# Side-chain changes in a minibinder against an ABC-type transport auxiliary lipoprotein component

A single arginine stands out among the alanines of a helix at this binding site, flanked by loops rich in phenylalanine. The target is a bacterial ABC-type transport auxiliary lipoprotein component domain-containing protein, and the binder has 76 residues. All structures and binding effects here are computed, not measured.

Target sequence: MKNAHTISLIVRGCRLGHASPIFLILLFLQGCATNPSEMVPTDAVVIKTHPKTVAVGTVNGNWPPLVHSEDFKQALEDSLLRYRSFSRVVKANSGEDYRIEATLLEMKQPFAGFSFNIKSIIHWRLINARTGQVVWDQTISRHFSGQAFVAAHRAQLSNEGSIRENIKAALQEIGQLSL

Starting binder: NEEIEDLEEEARGVAAMNEEVREEIEELAEQIAEAEAEGSPELPVLRESRSLNIRLYGANEAKYRRILRRLRRLRQ

Backbone model:
């Protein structure tokens, strides 16, 4: 029952507001897969820097076609750097003190009341890389609803946002640990 | 059981999302036809938007089928 001219009017209205062909070209280049920079939290509260090194290990799970595990790994590394969660972020198996492993359990649309409310469910482990001891183990669930005129972009924003919120929660919990 | 109920809810959510995506694909097809007739400079953006929505629809259909196969195994 949605009206095709409503979508067209919204697109034309936005064009009046920005009127830049460079912006339109950048929109085409993004596609609908995840962007690592959009999954880095900007509003996390992380108050401790562990005086230890960390690496992001293999990212596991059954990643949907439009949610790339490589983008998630990049976003997690960027987030650890941004918030200075550890003294350094290094390559896995390079003598790091700790290793983070993340397994995407599912990406789920459990709330049908608002279109494209997507929930990420991630199992997190922080491992002492020298001993193999798991020092933190949590399953974190977060949701997000993206806003966009095009359904594919709306889904992209929802996927990215639900992962961004999950990373935010993980960093905040890690920052509270005694390492 | 709780796992079956969770999968059934997820299947409904994926299907509801895809019904909305399908409607947008159809609406974009109409806008494309109008833009072709008028020679509108918006035509490339409209075509790309429809193509992206078709890709999303296909990804959701694959997810929906996986959920149904999982449900079949659990109900045996």

Two binder helices face the site. Each mutant is built from, and compared with, the parent sequence, meaning the best design up to that point.

## 1. Glu23Gln and Asn53Tyr

Swapped into the parent sequence, Glu23Gln and Asn53Tyr severely impair predicted binding. In the parent, Glu23 (first helix) has no lasting target contact, while Asn53 (second helix) hydrogen-bonds to the backbone of target Ala152. The mutant cannot be placed reliably. A bulky ring may not fit where the amide sits, although the pairing leaves this uncertain.

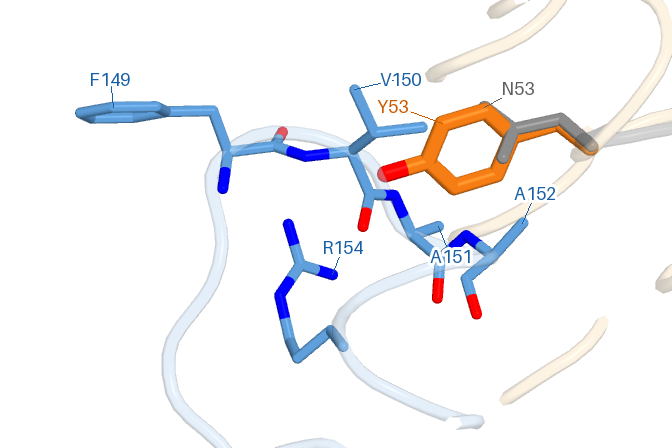
Asn53Tyr near target Ala151, Ala152 and Arg154, laid onto the earlier pose, with the old side chain gray, the new one orange and target residues blue. In every panel, a dashed line is a polar contact in that particular model; a bond that most other predictions lack is treated as absent in the text.

## 2. Glu27Tyr

Glu27Tyr in the binder is expected to lower affinity sharply. This first-helix glutamate has no stable target contact, yet the mutant loses any well-defined binding mode. The contacts do not explain why.

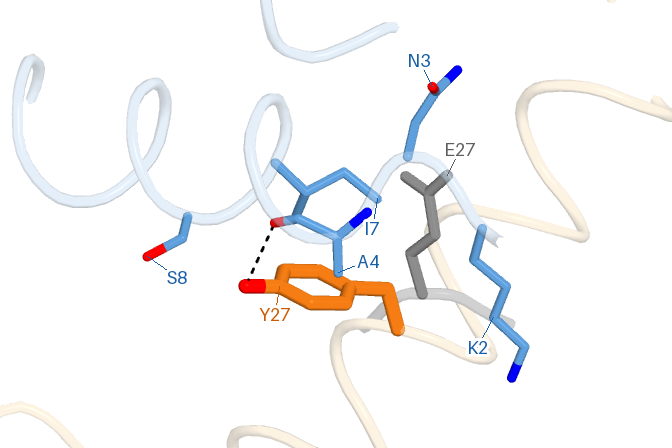
Glu27Tyr with target Lys2, Asn3, Ala4, Ile7 and Ser8.

## 3. Glu20Leu and Glu24Lys

Carrying Glu20Leu and Glu24Lys, the binder is predicted to fall far below the parent sequence. On the first helix, Glu20 hydrogen-bonds to target Ser115, while Glu24 hydrogen-bonds to the target's Ala151 backbone and forms a salt bridge with its Arg154. The mutant has no dependable placement. Leucine cannot keep the serine bond and lysine would repel the arginine, so either could be responsible.

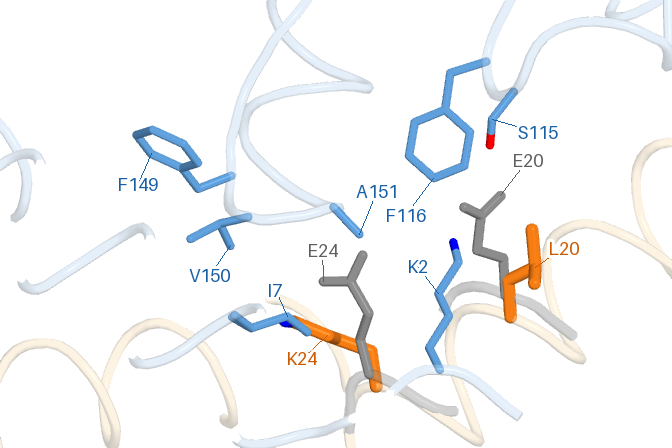
Glu24Lys and Glu20Leu near target Ser115, Phe116 and Ala151, laid onto the earlier pose.

## 4. Glu9Asp, Glu19Val and Leu28Phe

The Glu9Asp, Glu19Val, Leu28Phe mutant binds better in the prediction. All three changes lie in the first helix. Glu9 rests on target Pro110, whereas the shorter Asp9 only grazes Pro110 and Phe111. Position 19 stays out of contact. Phe28 reaches target Phe149 and Val150, where leucine has no steady hold.

The binder shifts, setting its Arg12 against target Phe111 and adding a hydrogen bond from its Lys63 to target Gln109. The added hydrophobic contact plausibly helps, but no change is isolated. This mutant becomes the parent.

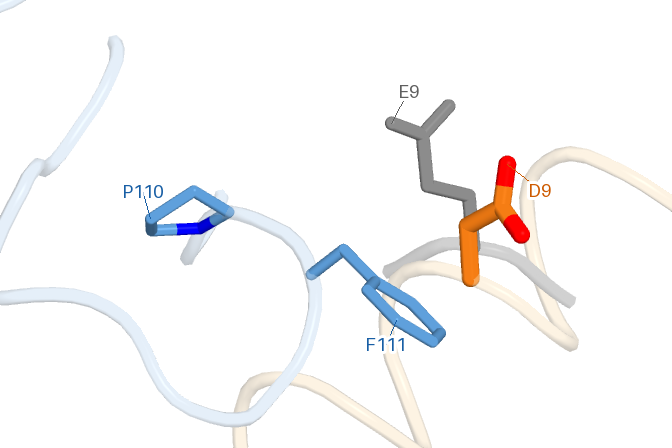
Glu9Asp beside target Pro110 and Phe111.

## 5. Arg12Gln, Phe28Leu and Leu56Val

Built with Arg12Gln, Phe28Leu and Leu56Val, the mutant is predicted to be much the weaker binder. In the parent, Arg12 meets target Phe111, Phe28 meets Phe149 and Val150, and second-helix Leu56 covers Ala151 and Ala155. No trustworthy complex emerges. Smaller side chains may weaken all three contacts at once.

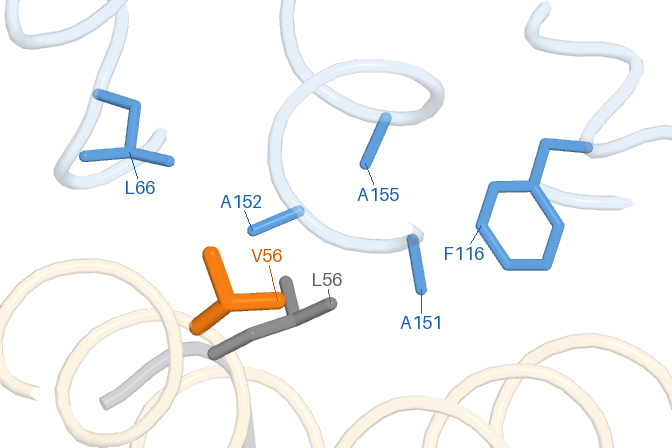
Leu56Val among target Leu66, Phe116, Ala151, Ala152 and Ala155.

## 6. Asp6Glu

After Asp6Glu, predicted affinity is about level with that of the parent sequence. Both acids, early in the first helix, just brush target Lys108, so the extra length appears to add nothing. Asp6 stays.

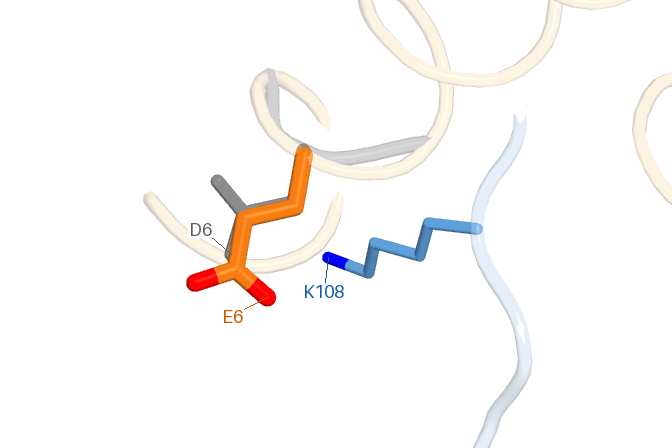
Asp6Glu beside target Lys108, with the old binder laid onto the new pose.

## 7. Arg12Ile

Introduced into the parent sequence, Arg12Ile impairs computed binding. Both side chains lie against target Phe111, so the contacts alone do not account for the loss. Arginine's long, flexible, cationic side chain may suit the aromatic ring better than a short branched one.

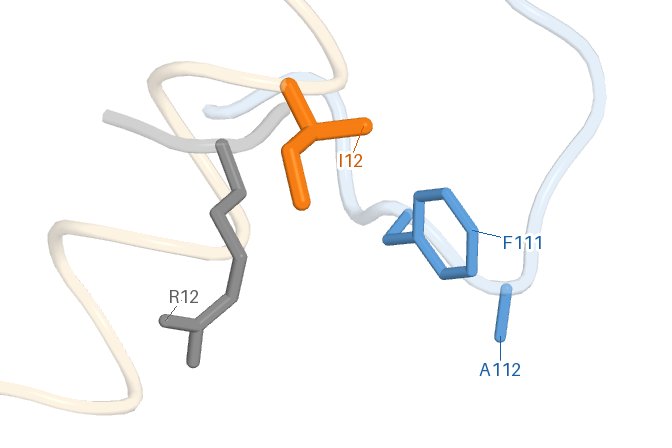
Arg12Ile beside target Phe111 and Ala112.

## 8. Glu10Asn and Ser51Ala

Glu10Asn with Ser51Ala is expected to raise affinity. First-helix Glu10 touches target Lys108 but sits close to the like-charged Glu106. Asn10 keeps the lysine contact and adds a hydrogen bond to the target's Gln109 backbone. Second-helix position 51 is out of contact with either residue.

Elsewhere, binder Arg55 meets target Leu66, and binder Glu20 loses a salt bridge to target Arg154. Relief of charge repulsion is a likely, though unisolated, explanation for the gain. Both changes are carried forward.

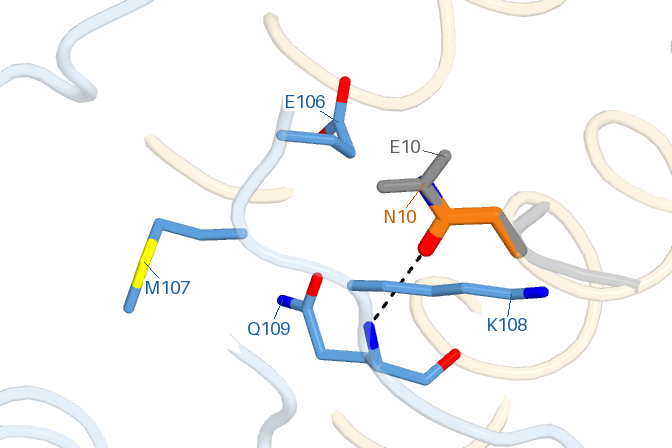
Glu10Asn beside target Glu106, Lys108 and Gln109, with the old binder laid onto the new pose.

## 9. Glu48Ser

With Glu48Ser, the binder roughly matches the parent sequence in predicted binding. Second-helix Glu48 leans on the target's Phe28, which serine hardly reaches, suggesting that this contact contributes little. The parent is unchanged.

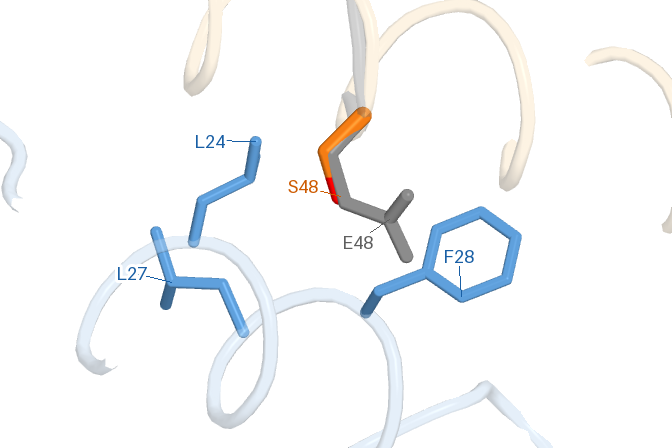
Glu48Ser near target Leu24, Leu27 and Phe28, with the old binder laid onto the new pose.

## 10. Val21Glu

The Val21Glu mutant is predicted to bind worse. Either residue at this first-helix position lightly touches target Phe116 and Ala151, a nonpolar setting that probably disfavors a charge. The binder moves, bringing Asp9 and Ala16 onto target Phe111, while Met17, Glu48 and Arg55 lose their contacts with target Ile118, Phe28 and Leu66, respectively.

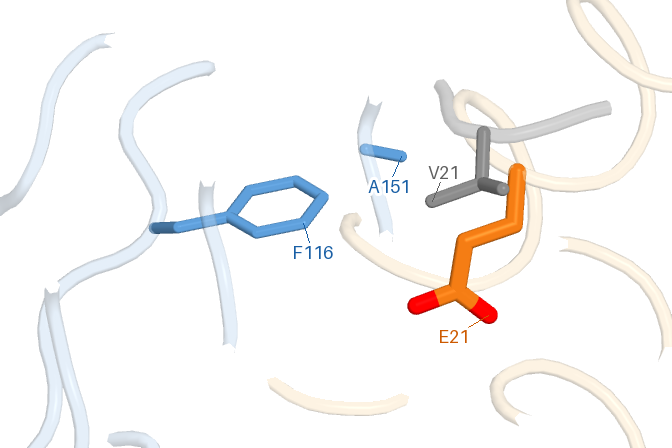
Val21Glu beside target Phe116 and Ala151.

## 11. Phe28Arg, Glu48Arg and Arg70Gln

Combining Phe28Arg, Glu48Arg and Arg70Gln gives a weaker binder in the model. Binder Phe28, here only skimming target Val150, becomes an arginine that skims Phe149. Arg48 trades contact with the target's Phe28 for glancing ones with Leu26 and residues 29–31. Gln70, in the second helix, gives up a faint contact with target Glu106.

Binder Arg66 gains a salt bridge to that glutamate, and Asp9 and Ala16 engage target Phe111, but Met17 and Arg55 lose target Ile118 and Leu66. Two new charges beside largely hydrophobic surfaces may explain the net loss.

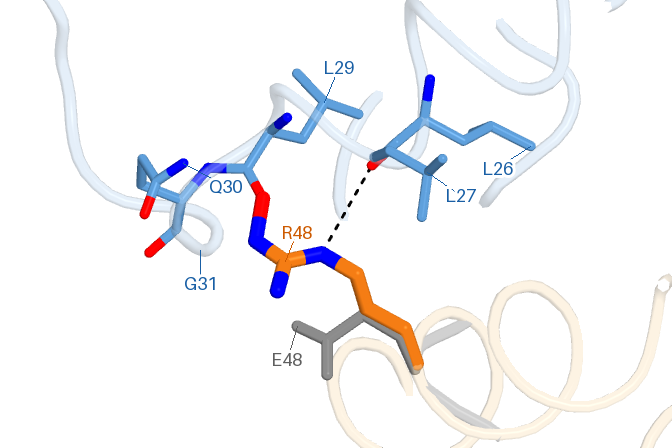
Glu48Arg near target Leu26, Leu29, Gln30 and Gly31, with the old binder laid onto the new pose.

## 12. Arg12Tyr, Glu24Val and Ser49Tyr

After Arg12Tyr, Glu24Val and Ser49Tyr, the binder shows a large predicted loss in affinity. Arg12 has no persistent contact in this parent, Glu24 holds target Ala151 and Arg154, and second-helix Ser49 sits against target Val150. The mutant's position is unresolved. Valine can form neither of glutamate's polar bonds, and tyrosine may crowd Val150, but the effects cannot be separated.

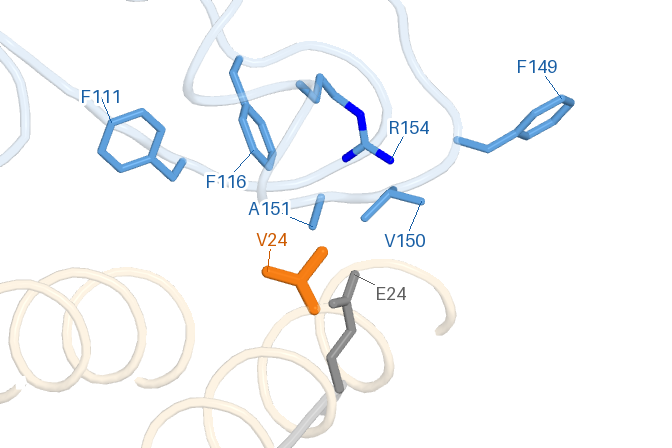
Glu24Val near target Val150, Ala151 and Arg154.

## 13. Ala59Ile

Placed in the parent sequence, Ala59Ile boosts predicted binding. Second-helix Ala59 makes no consistent contact in the parent, whereas isoleucine reaches the target loop at Pro65 and Leu66, probably burying more nonpolar surface.

As the binder shifts, Asp9 and Ala16 engage target Phe111 and Asp6 nears the like-charged target Glu106. Binder Arg55 and Leu56 loosen from target Leu66 and Ala152, respectively. This mutant becomes the parent.

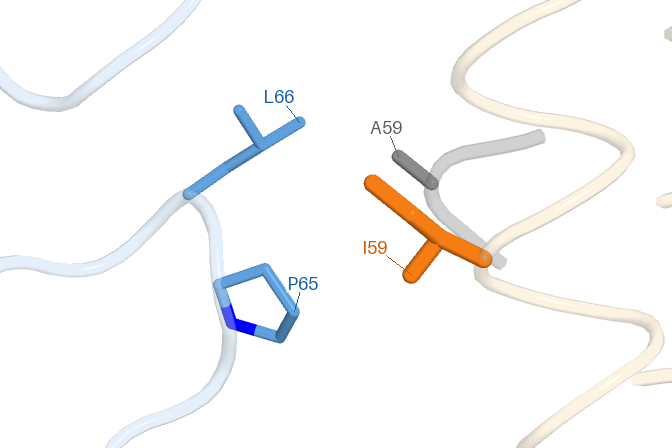
Ala59Ile beside target Pro65 and Leu66.

## 14. Arg55Ile

Arg55Ile is expected to leave affinity essentially intact. On the second helix, arginine's marginal contact with target Leu66 gives way to isoleucine's contact with the target's Phe28, apparently an even exchange. Arg55 is retained.

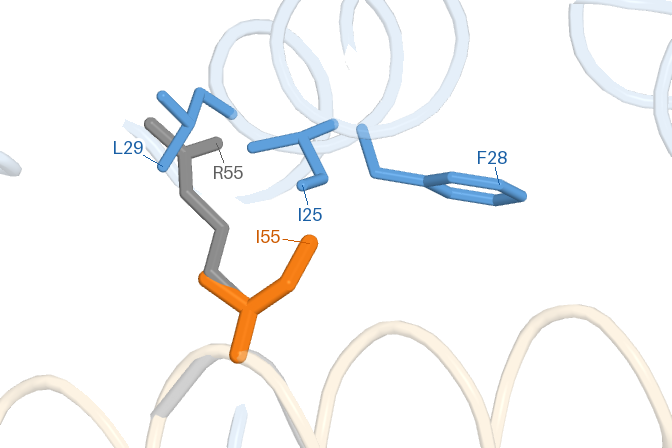
Arg55Ile near target Ile25, Phe28 and Leu29, with the old binder laid onto the new pose.

## 15. Ile59Val

Bearing Ile59Val, the binder is predicted to perform about as well as the parent sequence. Valine still contacts target Pro65 and Leu66, so the smaller branched side chain seems sufficient. The parent keeps isoleucine.

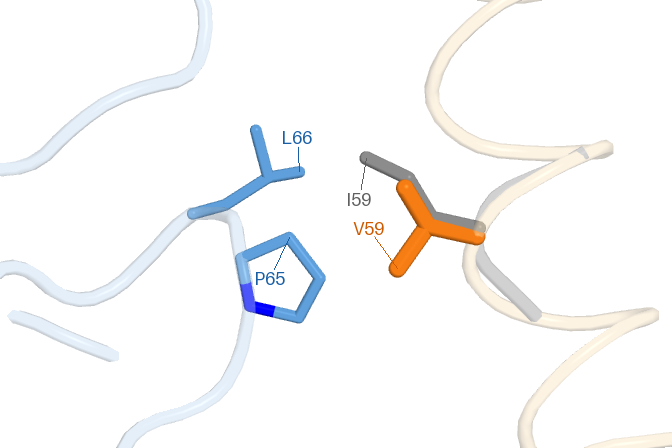
Ile59Val beside target Pro65 and Leu66.

## 16. Leu52Ala

The Leu52Ala mutant has about the same modelled affinity. Second-helix Leu52 lies over target Gly31 and Cys32, while alanine only just reaches Cys32 and Ala152. Bulk appears dispensable here, though the change is not adopted.

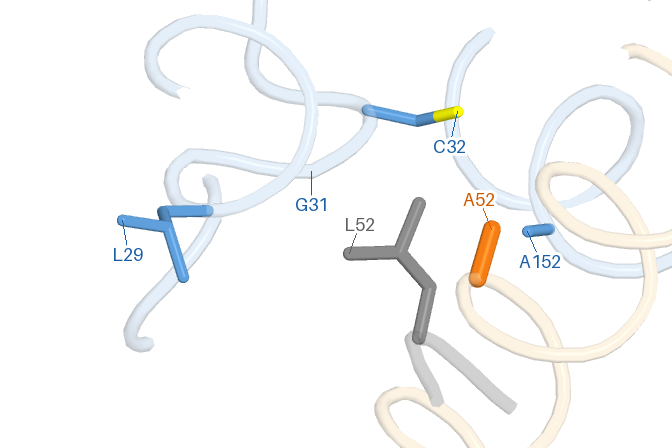
Leu52Ala near target Gly31, Cys32 and Ala152.

## 17. Asn53Ala

Made from the parent sequence, the Asn53Ala mutant is predicted to be a far weaker binder. Asn53 contacts target Ala151 and hydrogen-bonds to the Ala152 backbone, and alanine does neither. The binder shifts: Glu24 meets target Val150, but Asn10 loses a hydrogen bond to target Glu106 and Met17 leaves target Ile118. The amide probably helps to anchor the whole interface, consistent with the Asn53Tyr-containing mutant.

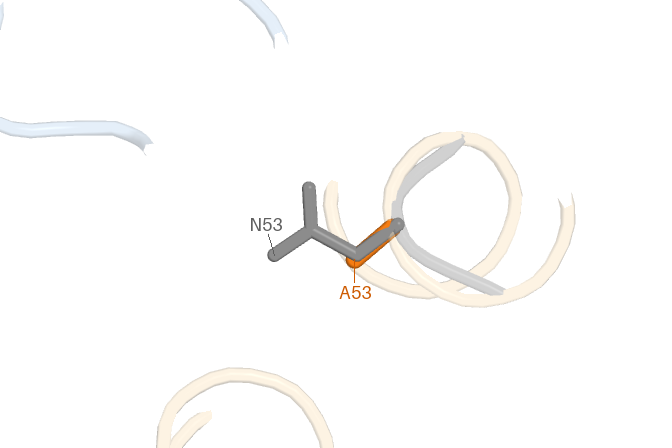
Asn53Ala, with the old binder laid onto the new pose and no target residue close enough to draw.

## 18. Val14Gln and Glu24Leu

Following Val14Gln and Glu24Leu, computed affinity drops steeply. In the parent, first-helix Val14 rests against target Gln109 and Glu24 bonds to target Ala151 and Arg154. No credible binding geometry remains. All three mutants that replace Glu24 share this outcome, which implicates its carboxylate, although each carries other changes.

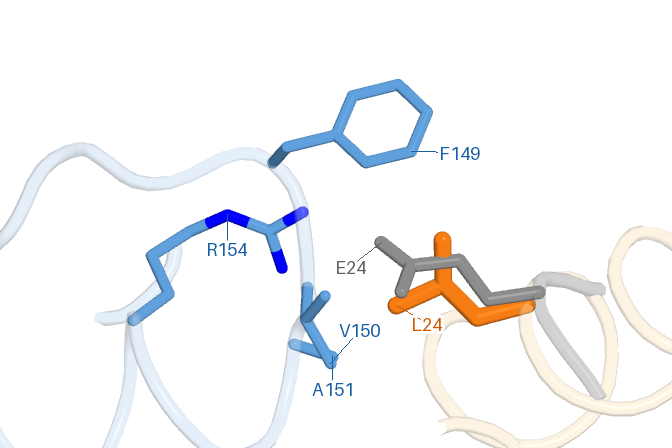
Glu24Leu near target Val150, Ala151 and Arg154, laid onto the earlier pose.

## Final design

The best design is mutant 13, which carries Glu9Asp, Glu10Asn, Glu19Val, Leu28Phe, Ser51Ala and Ala59Ile. It is predicted to bind far better than the starting binder, with a confidently modelled interface.

Final binder: NEEIEDLEDNARGVAAMNVEVREEIEEFAEQIAEAEAEGSPELPVLRESRALNIRLYGINEAKYRRILRRLRRLRQ

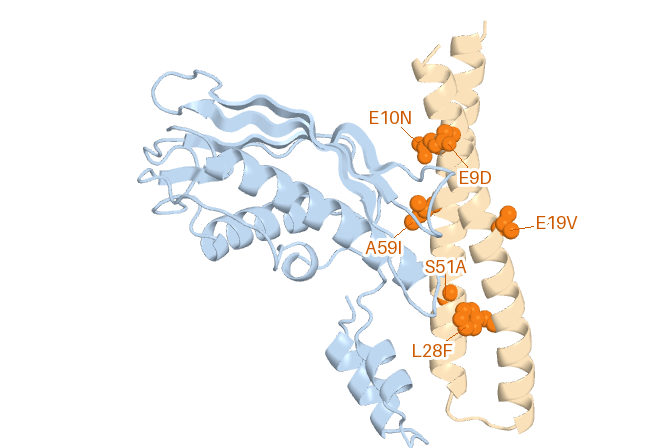
The final complex, with the target pale blue, the binder pale orange and side chains that differ from the start as orange spheres.

## What the target asks of a binder

The predictions favor two polar anchors at the target's Ala151–Arg154 stretch: asparagine at binder position 53, bonded to the backbone, and glutamate at 24, paired with the arginine. Only the asparagine is tested alone.

Around these, they favor isoleucine or valine at 59 for target Pro65 and Leu66, and arginine over isoleucine at 12 for target Phe111. Grouped changes also support a neutral amide at 10 near target Glu106, phenylalanine at 28 against target Val150, and keeping leucine at 56. Binder Met17, Glu20 and Lys63 add contacts whose individual worth is untested. Positions 6, 48, 52 and 55 tolerate the single changes tried.

The predictions argue against replacing either anchor, placing an acid at 21 beside the nonpolar target Phe116, or introducing tyrosine at 27.